# Reshaping a minibinder's interface with a DinB family protein

The target, a DinB family protein from Desulfovibrio: MDLKKGQDIIEGFDALLHATDPALAHVRVTSGAWTLTEIVGHLVDSAANNHQRFARLISGNLEQFPPYEAENFVMVQQYDGCDFAEMANFWRQYNWLLMHIMQIIPANALENIWQRPDGPKSLRTLIEGYFEHIQMHSDHYRERMQQIAEDRK

The starting design, an 88-residue minibinder: DDDDFDDDDDYVYDEREKERLKKELEELIEEFDEELEQGKVIDIAEVYIYQRTVFRFRRALSQLGGSAEDKELLRRGRVVLDRIIKRF

Folding the sequences together gives this model.
């Protein structure tokens, strides 16, 4: 499986994290908005859940895997209370581990199926969606940085 | 395939494109408000489209300037986006 696009997405978000002024990482622009730290925390939750899906799908089809409520997870784990630099470093290193795992997947395992209530999803499609989800929240993060900058002018 | 050029940091907007994005964003806000009110399941593909429209409208306003009405539309678009993106 060609992982170059996914690696570029991970490196692009890592660059955003390195460009972030930590003093701005806990700014909440409105009561309904995640902070920059909470967006990273959400992407750690995504990494953790997909880590377990990948591991199971390498071995065969997956019949059940519990969904999680993203907003509730961010709240109950109190991600905004975490140190931003430590969260950013953890996300980066966790994704290097996931890249290793994805690189070693046998070609035939990419077609193993997660039988979701919403319809079947192959390991291949799950991996593609994992990277696209990082890109969506990278854009979310970049827009939040822009919004924080606008509010301080 | 021109799908990515609108998302390029170097892309230059004009007033015609800003007006198109304004109309599109107004329509999307109404659609998502109805879906949220009705308790409908929101497809992640729709969220990607919405996010991209908000981002492009903000960039157009940054390049061209905007009225108070344009800035309020952007603010409303961001609030709706924040409500839906946290589900994914």
């Amino acid at each position: 499986m060609d992982l170059k696009k996914g690696q570029d997405i991970i490196e692009g978000f890592d660059a955003l994290l390195h460009a972030t002024d930590p003093a701005l990482a806990h700014v909440r622009v409105t009561s309904g908005a995640w902070t920059l730290t909470e967006i990273v925390g959400h992407l750690v939750d995504s990494a953790a859940n997909n880590h377990q899906r990948f591991a199971r799908l390498i071995s065969g089809n997956l019949e059940q895997f519990p969904p999680y409520e993203a907003e509730n997870f961010v709240m109950v784990q109190q991600y905004d209370g975490c140190d931003f630099a430590e969260m950013a470093n953890f996300w980066r290193q966790y994704n290097w581990l996931l890249m290793h795992i994805m690189q070693i997947i046998p070609a035939n395992a990419l077609e193993n199926i997660w039988q979701r209530p919403d319809g079947p999803k192959s390991l291949r499609t799950l991996i593609e969606g994992y990277f696209e989800h990082i890109q969506m929240h990278s854009d979310h993060y970049r827009e939040r940085m822009q919004q924080i900058a606008e509010d301080r002018k | 395939d021109d799908d990515d050029f609108d998302d390029d940091d170097d892309y230059v907007y004009d007033e015609r494109e800003k007006e198109r994005l304004k109309k599109e964003l107004e329509e999307l806000i109404e659609e998502f408000d109805e879906e949220l009110e009705q308790g409908k399941v929101i497809d992640i593909a729709e969220v990607y489209i919405y996010q991209r429209t908000v981002f492009r409208f903000r960039r157009a306003l940054s390049q061209l300037g905007g009225s108070a009405e344009d800035k309020e539309l952007l603010r409303r678009g961001r609030v709706v986006l924040d409500r839906i993106i946290k589900r994914f």

The site centres on a helical stretch of the target that presents Met136, several histidines and the acidic Asp139 and Glu143. Beside it lie the target's Glu71 and a loop carrying Gly32, Ala33 and Trp34. The binder meets this surface with helices 2 and 3 and its last residue, Phe88. Substitutions are always in the binder, and any residue numbered above 88 is the target's.

All structures here, and all verdicts on whether binding rises, falls or holds, come from computation rather than measurement. Each trial modifies the current lead, meaning the best design so far.

## Where helices 2 and 3 meet the target

Q: Trial 1 applies I44F + T53V + R78Y to the starting design. What happens?

A: Computed binding goes up, and this becomes the current lead. On helix 2, Ile44 touches only Met136, whereas the larger Phe44 also reaches Glu132 and His133. On helix 3, Tyr78 trades arginine's salt bridges with Glu143 and Glu150 for packing and a hydrogen bond at Glu143, still touching Gln147. The binder's Phe55 also settles against the target, while position 53 makes no lasting contact. Broader packing may explain the gain, but no substitution is tested alone.

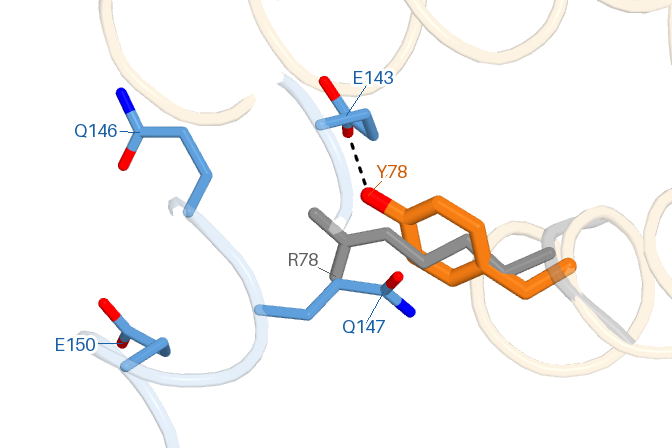
R78Y, with the old side chain gray, the new one orange, and target Glu143, Gln146, Gln147 and Glu150 blue. In every panel, a dashed line is a polar contact in that particular model; the discussion ignores those that don't recur across predictions.

Q: What does F55M + K86P + R87K do in trial 2?

A: Computed binding goes down sharply. Lys86, at the end of helix 3, normally engages target Gly32, Trp34 and Glu71. In the variant the binder shifts, Pro86 lies by Met136, and Lys87 takes over the salt bridge. Proline lacks a backbone NH and tends to disrupt helices, which may contribute. On helix 2, Met55 keeps Glu143 but loses Asp139 and His140.

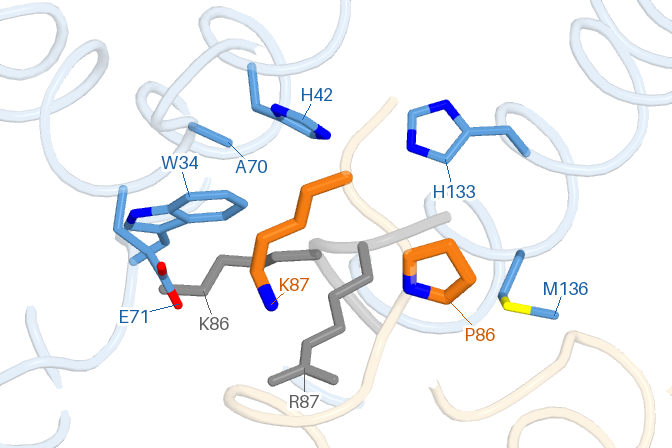
K86P + R87K near target Trp34, Glu71, His133 and Met136, with the old binder overlaid on the new pose.

Q: How does Y48H + D82W + R87L fare in trial 3?

A: The predicted effect is strongly negative, and the binder cannot be placed reliably. In the lead, Tyr48 on helix 2 rests against Glu132 and Met136, Asp82 on helix 3 pairs with Arg144, and Arg87 grazes target Ala70. Bulky, neutral tryptophan cannot keep that charge pair, which is one possible cause.

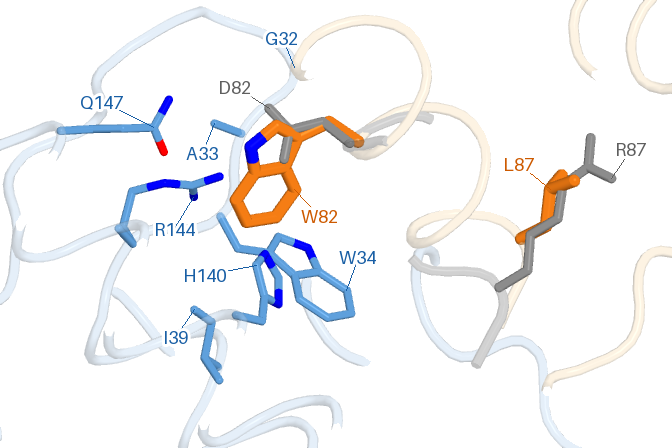
D82W + R87L overlaid on the earlier pose, near target Ala33, Trp34, His140 and Arg144.

Q: Trial 4 makes F55H + R58M + K86S. What follows?

A: Computed binding falls steeply, leaving no dependable model of the complex. Methionine and serine remove the charges that pair with target Glu143 and Glu71, and histidine makes the packing ring at position 55 more polar. Their separate costs are unknown.

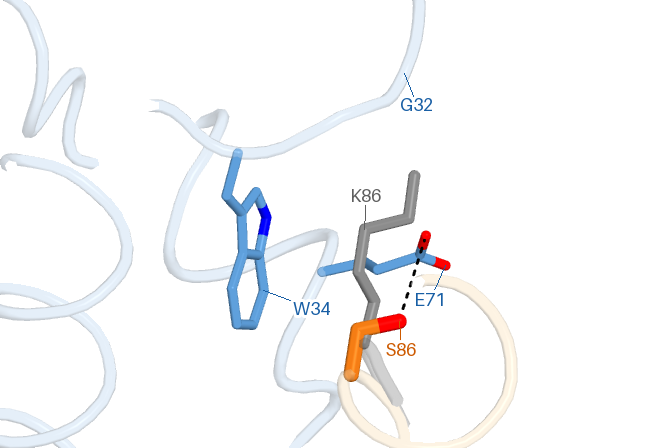
K86S beside target Gly32, Trp34 and Glu71.

## The surface around target His140

Q: What comes of F55Y + Y78F + I85L in trial 5?

A: The predicted effect is large and negative. Phe78 lacks the hydroxyl that bonds to Glu143. Tyr55 keeps its predecessor's partners, as does Leu85 on helix 3, which still meets Met136, His137 and His140. The binder's Arg58 even gains a salt bridge to Glu150. The lost hydrogen bond or altered shapes may matter, but the contacts hardly explain so large a drop.

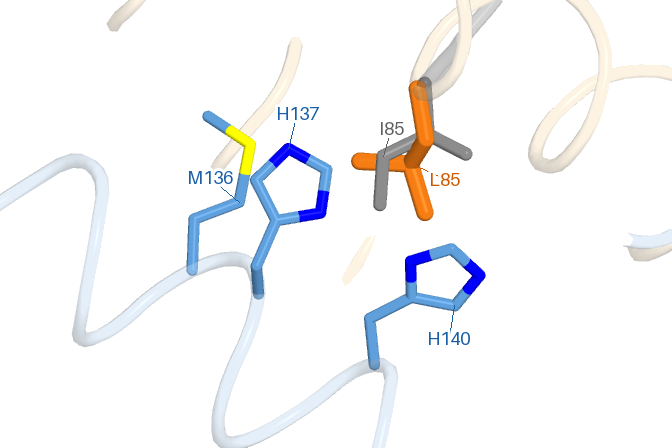
I85L against target Met136, His137 and His140.

Q: Trial 6 introduces D1S + Q51L + F55I. How does the design respond?

A: The predicted effect is positive, and all three substitutions join the current lead. On helix 2, Gln51's hydrogen bond to the Met136 backbone gives way to Leu51 packing across Met136, Asp139 and His140. The smaller Ile55 retains only Glu143, and the binder's Tyr48 gains a hydrogen bond to Asp139. Leucine and isoleucine may share this surface better, though neither is isolated. Ser1, in the opening loop, just brushes target Lys5.

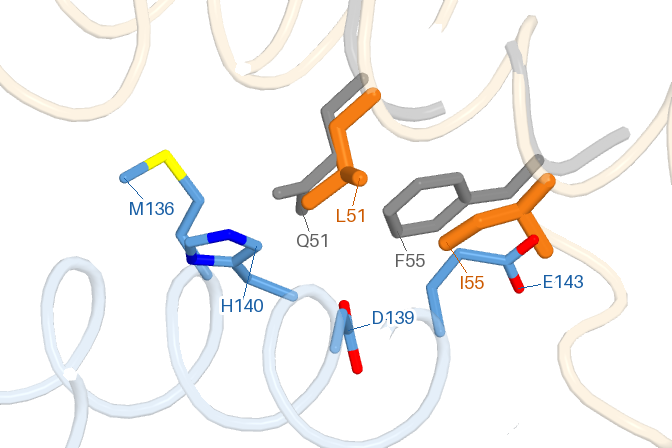
Q51L + F55I facing target Met136, Asp139, His140 and Glu143.

Q: What is the effect of L51F + R52M + R58D in trial 7?

A: Computed binding goes far down. All three sit on helix 2. Asp58 replaces a salt bridge to Glu143 with a nearby like charge, probably causing repulsion. Phe51 reaches Glu143 but loses leucine's contact with Met136, while Met52 only skims Asp139.

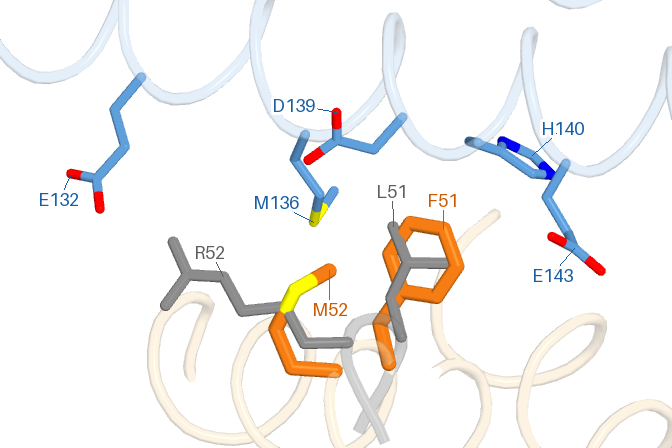
L51F + R52M with target Met136, Asp139, His140 and Glu143.

Q: Where does Y13F + E15A + I85V take the design in trial 8?

A: Computed binding is about unchanged, so the lead stays. Positions 13, in a loop, and 15, on helix 1, have no persistent target contact before or after. Valine, branched like isoleucine but one carbon smaller, keeps Met136 and His140 and loses His137, a contact that appears dispensable.

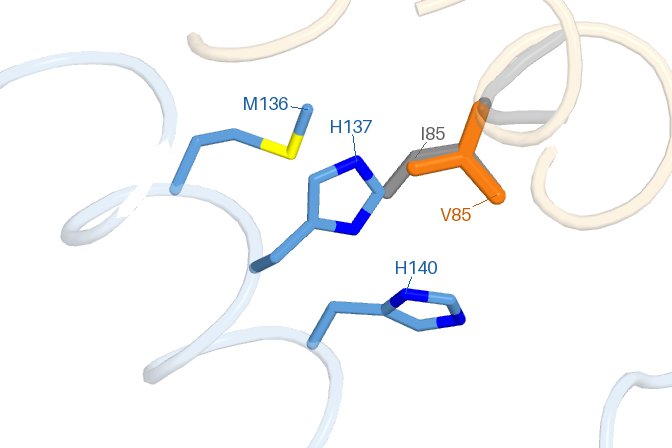
I85V beside target Met136, His137 and His140.

Q: And F5A + I85V + K86A in trial 9?

A: The predicted effect is roughly neutral, and nothing is carried forward. Ala86 loses lysine's salt bridge to target Glu71 and hydrogen bond to target Gly32. It still nestles against the target's Trp34 and Glu71 and keeps the backbone hydrogen bond to the latter, suggesting that backbone placement matters more here than charge. Val85 behaves as before, and loop residue Ala5 gives up only a faint touch on Asp139.

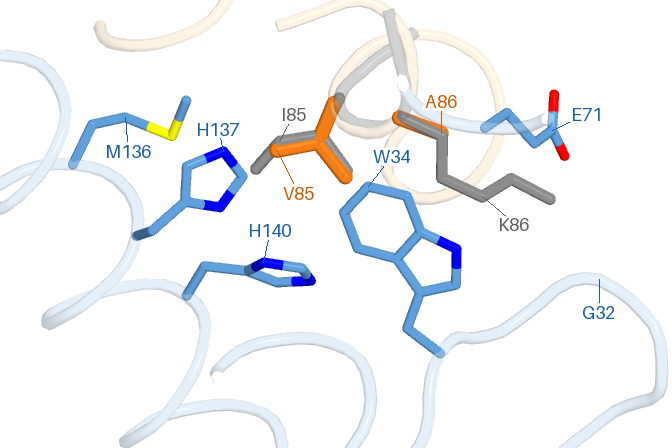
K86A + I85V with target Gly32, Trp34, Glu71, Met136 and His140.

## Target Met136 and the Arg144 side of the site

Q: Trial 10 tries A45E + Y48K + I85V. What results?

A: Computed binding holds about level, and the lead is retained. On helix 2, Lys48 keeps Met136 but loses tyrosine's contacts with Asp139, and Glu45 brings a like charge near Glu132. Val85 again lets go of His137. The Tyr48 hydrogen bond seems optional, at least in this combination.

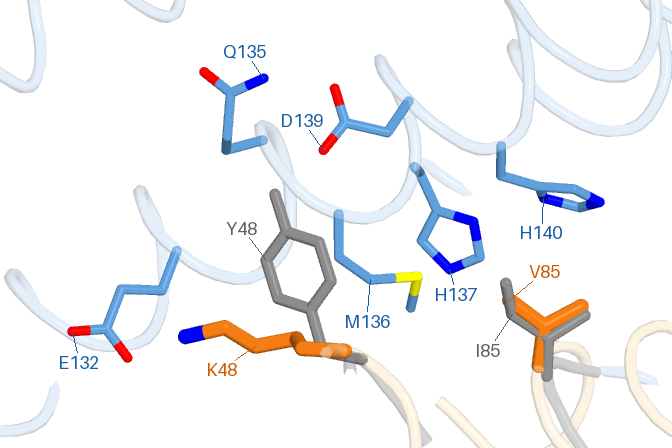
Y48K + I85V near target Glu132, Met136, His137 and Asp139.

Q: How does trial 11, Y48R + I55L + D82G, turn out?

A: Predicted binding drops heavily, with no trustworthy placement of the binder. Glycine removes the side chain that pairs with Arg144 and may loosen helix 3. The helix 2 substitutions, at positions facing Met136, Asp139 and Glu143, could also contribute.

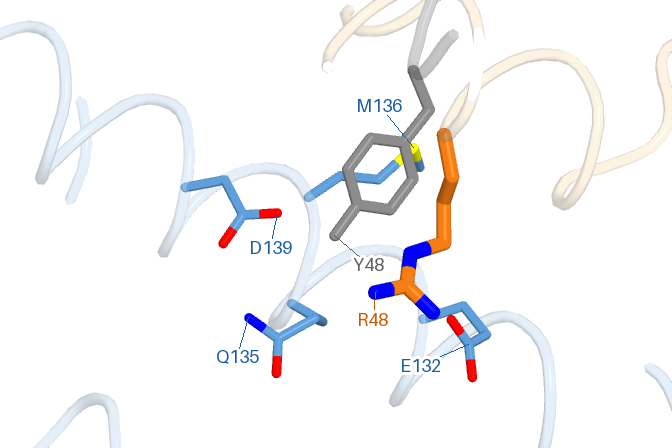
Y48R with target Glu132, Gln135, Met136 and Asp139.

Q: What does Y48F + D82E + F88M bring in trial 12?

A: Computed binding goes down. The longer Glu82 keeps the Arg144 salt bridge and adds hydrogen bonds to target Trp34 and His140. However, Phe48 cannot hydrogen-bond to Asp139, and the binder's backbone loses its bonds from position 88 to target His42 and from position 86 to target Glu71. A less well seated chain end may outweigh the new contacts.

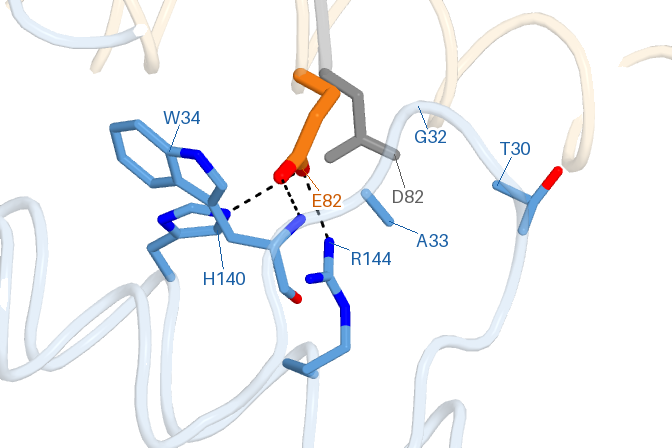
D82E among target Ala33, Trp34, His140 and Arg144.

Q: Trial 13 combines F44D + I55A + R87W. What is the outcome?

A: The predicted effect is negative. Where Phe44 covers Glu132, His133 and Met136, Asp44 scarcely reaches Met136. Ala55 likewise keeps little of the contact with Glu143, and Trp87, like arginine, only grazes target Ala70. Thinner packing along helix 2 is a plausible cause.

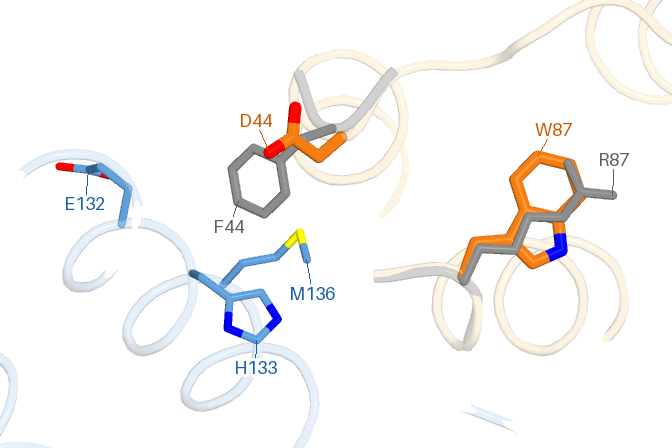
F44D + R87W, shown with target Glu132, His133 and Met136.

## The end of helix 3 and the adjoining face of helix 2

Q: What happens with D82Y + K86V + R87E in trial 14?

A: Computed binding goes down greatly, and no bound arrangement is predicted with confidence. Tyr82 cannot supply the charge that pairs with Arg144. Valine at 86 is less suited to a helix than lysine, and Glu87 might repel target Glu71, but these are inferences from the lead's structure.

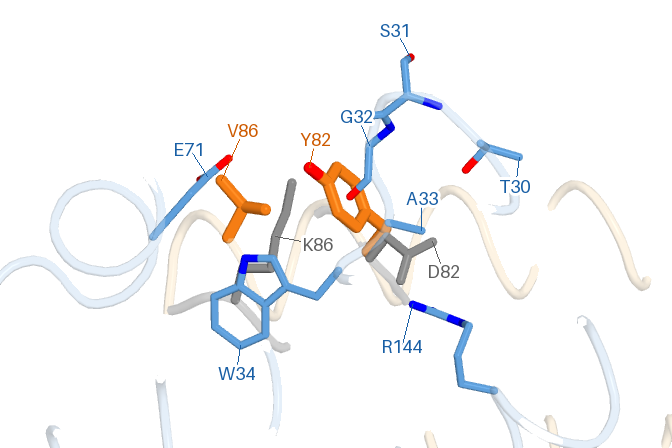
K86V + D82Y overlaid on the earlier pose, near target Gly32, Trp34, Glu71 and Arg144.

Q: How does L51H + I55L + K86M perform in trial 15?

A: The predicted effect is strongly negative. His51 loses Met136, as does the binder's Tyr48, and Leu55 hardly reaches Glu143. Met86 still lies against target Trp34 and Glu71 but loses lysine's polar contacts, including the backbone bond that alanine preserves. Either region could account for the decline.

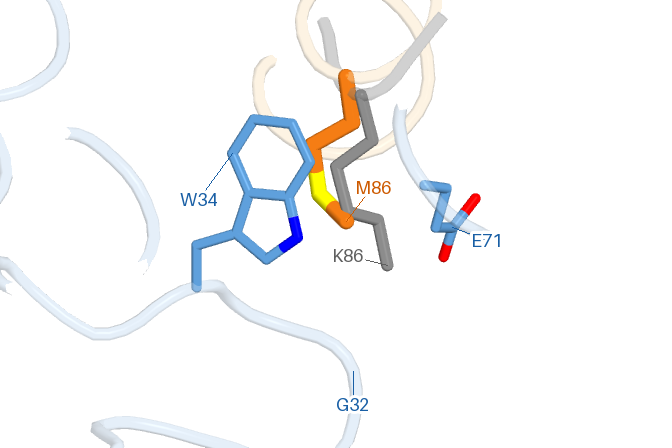
K86M beside target Gly32, Trp34 and Glu71.

Q: Trial 16 makes F44E + R52K + I85E. What does that do?

A: Computed binding falls a long way. Glu44 retains only Met136 from phenylalanine's partners, and position 52 stays out of steady contact. Glu85 hydrogen-bonds to His137 and His140 but leaves Met136. Those bonds may not repay the cost of drawing a charge out of water into a spot that isoleucine fills in the lead.

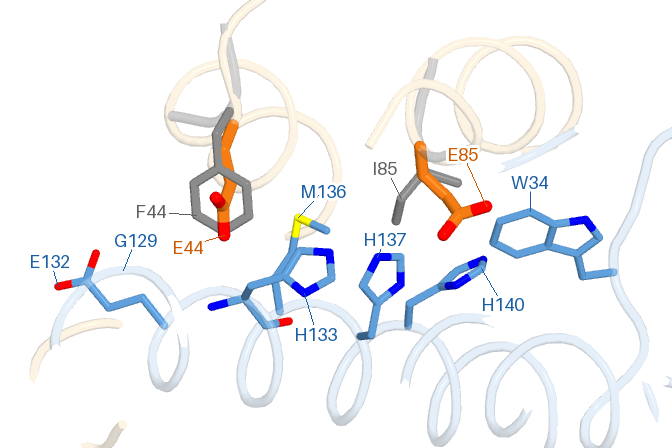
I85E + F44E with target Glu132, Met136, His137 and His140.

Q: What follows from Y48H + L51Y + D82M in trial 17?

A: There is a large loss of computed binding, and the binder's position becomes uncertain. Met82 cannot form the Arg144 salt bridge, while both helix 2 substitutions reshape side chains that cover Met136 and Asp139 in the lead. Any of them may be responsible.

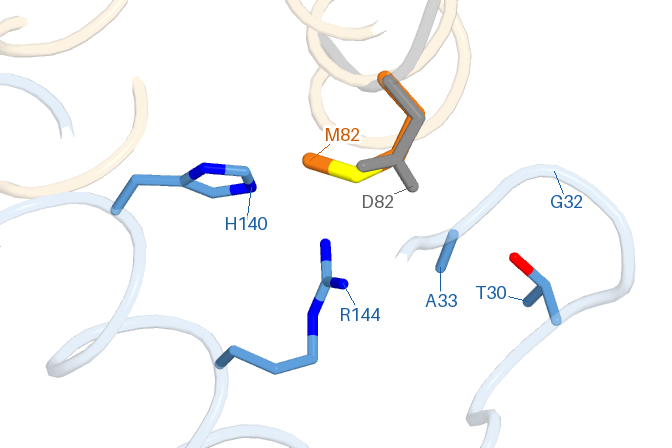
D82M overlaid on the earlier pose, near target Gly32, Ala33, His140 and Arg144.

Q: How does I85K + R87N + F88H fare in trial 18?

A: Computed binding goes down steeply, with no reliable complex to inspect. Lys85 puts a charge where isoleucine meets Met136, His137 and His140, plausibly a poor match. Replacing Phe88, whose backbone bonds to target His42 and His133, or the more peripheral Arg87 may add to the cost.

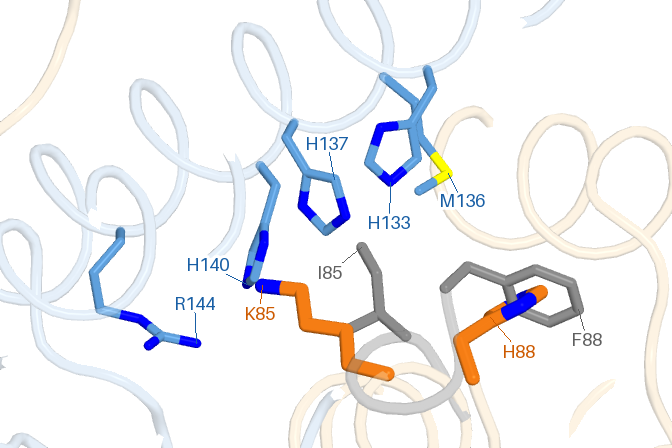
I85K + F88H overlaid on the earlier pose, near target His133, Met136, His137 and His140.

## The whole interface

The best design is the lead from trial 6, carrying D1S + I44F + Q51L + T53V + F55I + R78Y. Its computed binding is far above that of the start, and its interface is predicted with confidence.

Its sequence: SDDDFDDDDDYVYDEREKERLKKELEELIEEFDEELEQGKVIDFAEVYIYLRVVIRFRRALSQLGGSAEDKELLRRGYVVLDRIIKRF

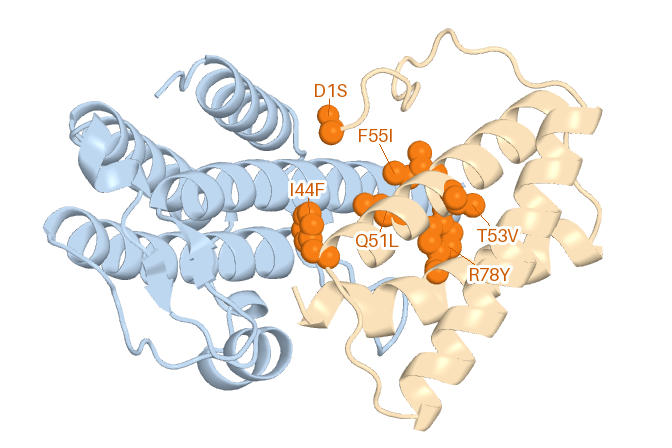
The final complex, with the target pale blue, the binder pale orange and side chains that differ from the start as orange spheres.

Because substitutions come in groups, the preferences at individual positions are inferences. On binder helix 2, the predictions favor a largely nonpolar face: aromatic Phe44 and aliphatic Leu51 around target Met136, then Ile55 and positively charged Arg58 at target Glu143. On helix 3, they favor Tyr78 with its hydroxyl toward Glu143, a short acidic Asp82 opposite Arg144, and isoleucine or valine at 85. Tyr48 and Lys86 allow some variation, with lysine and alanine respectively tolerated, while the backbone hydrogen bonds at 86 and 88 appear worth preserving.

The predictions argue against acids at 44 or 58, either charge at 85, rings at 51 and proline at 86. They also disfavor removing the negative charge at 82, since every variant that does so lacks a reliably modelled complex.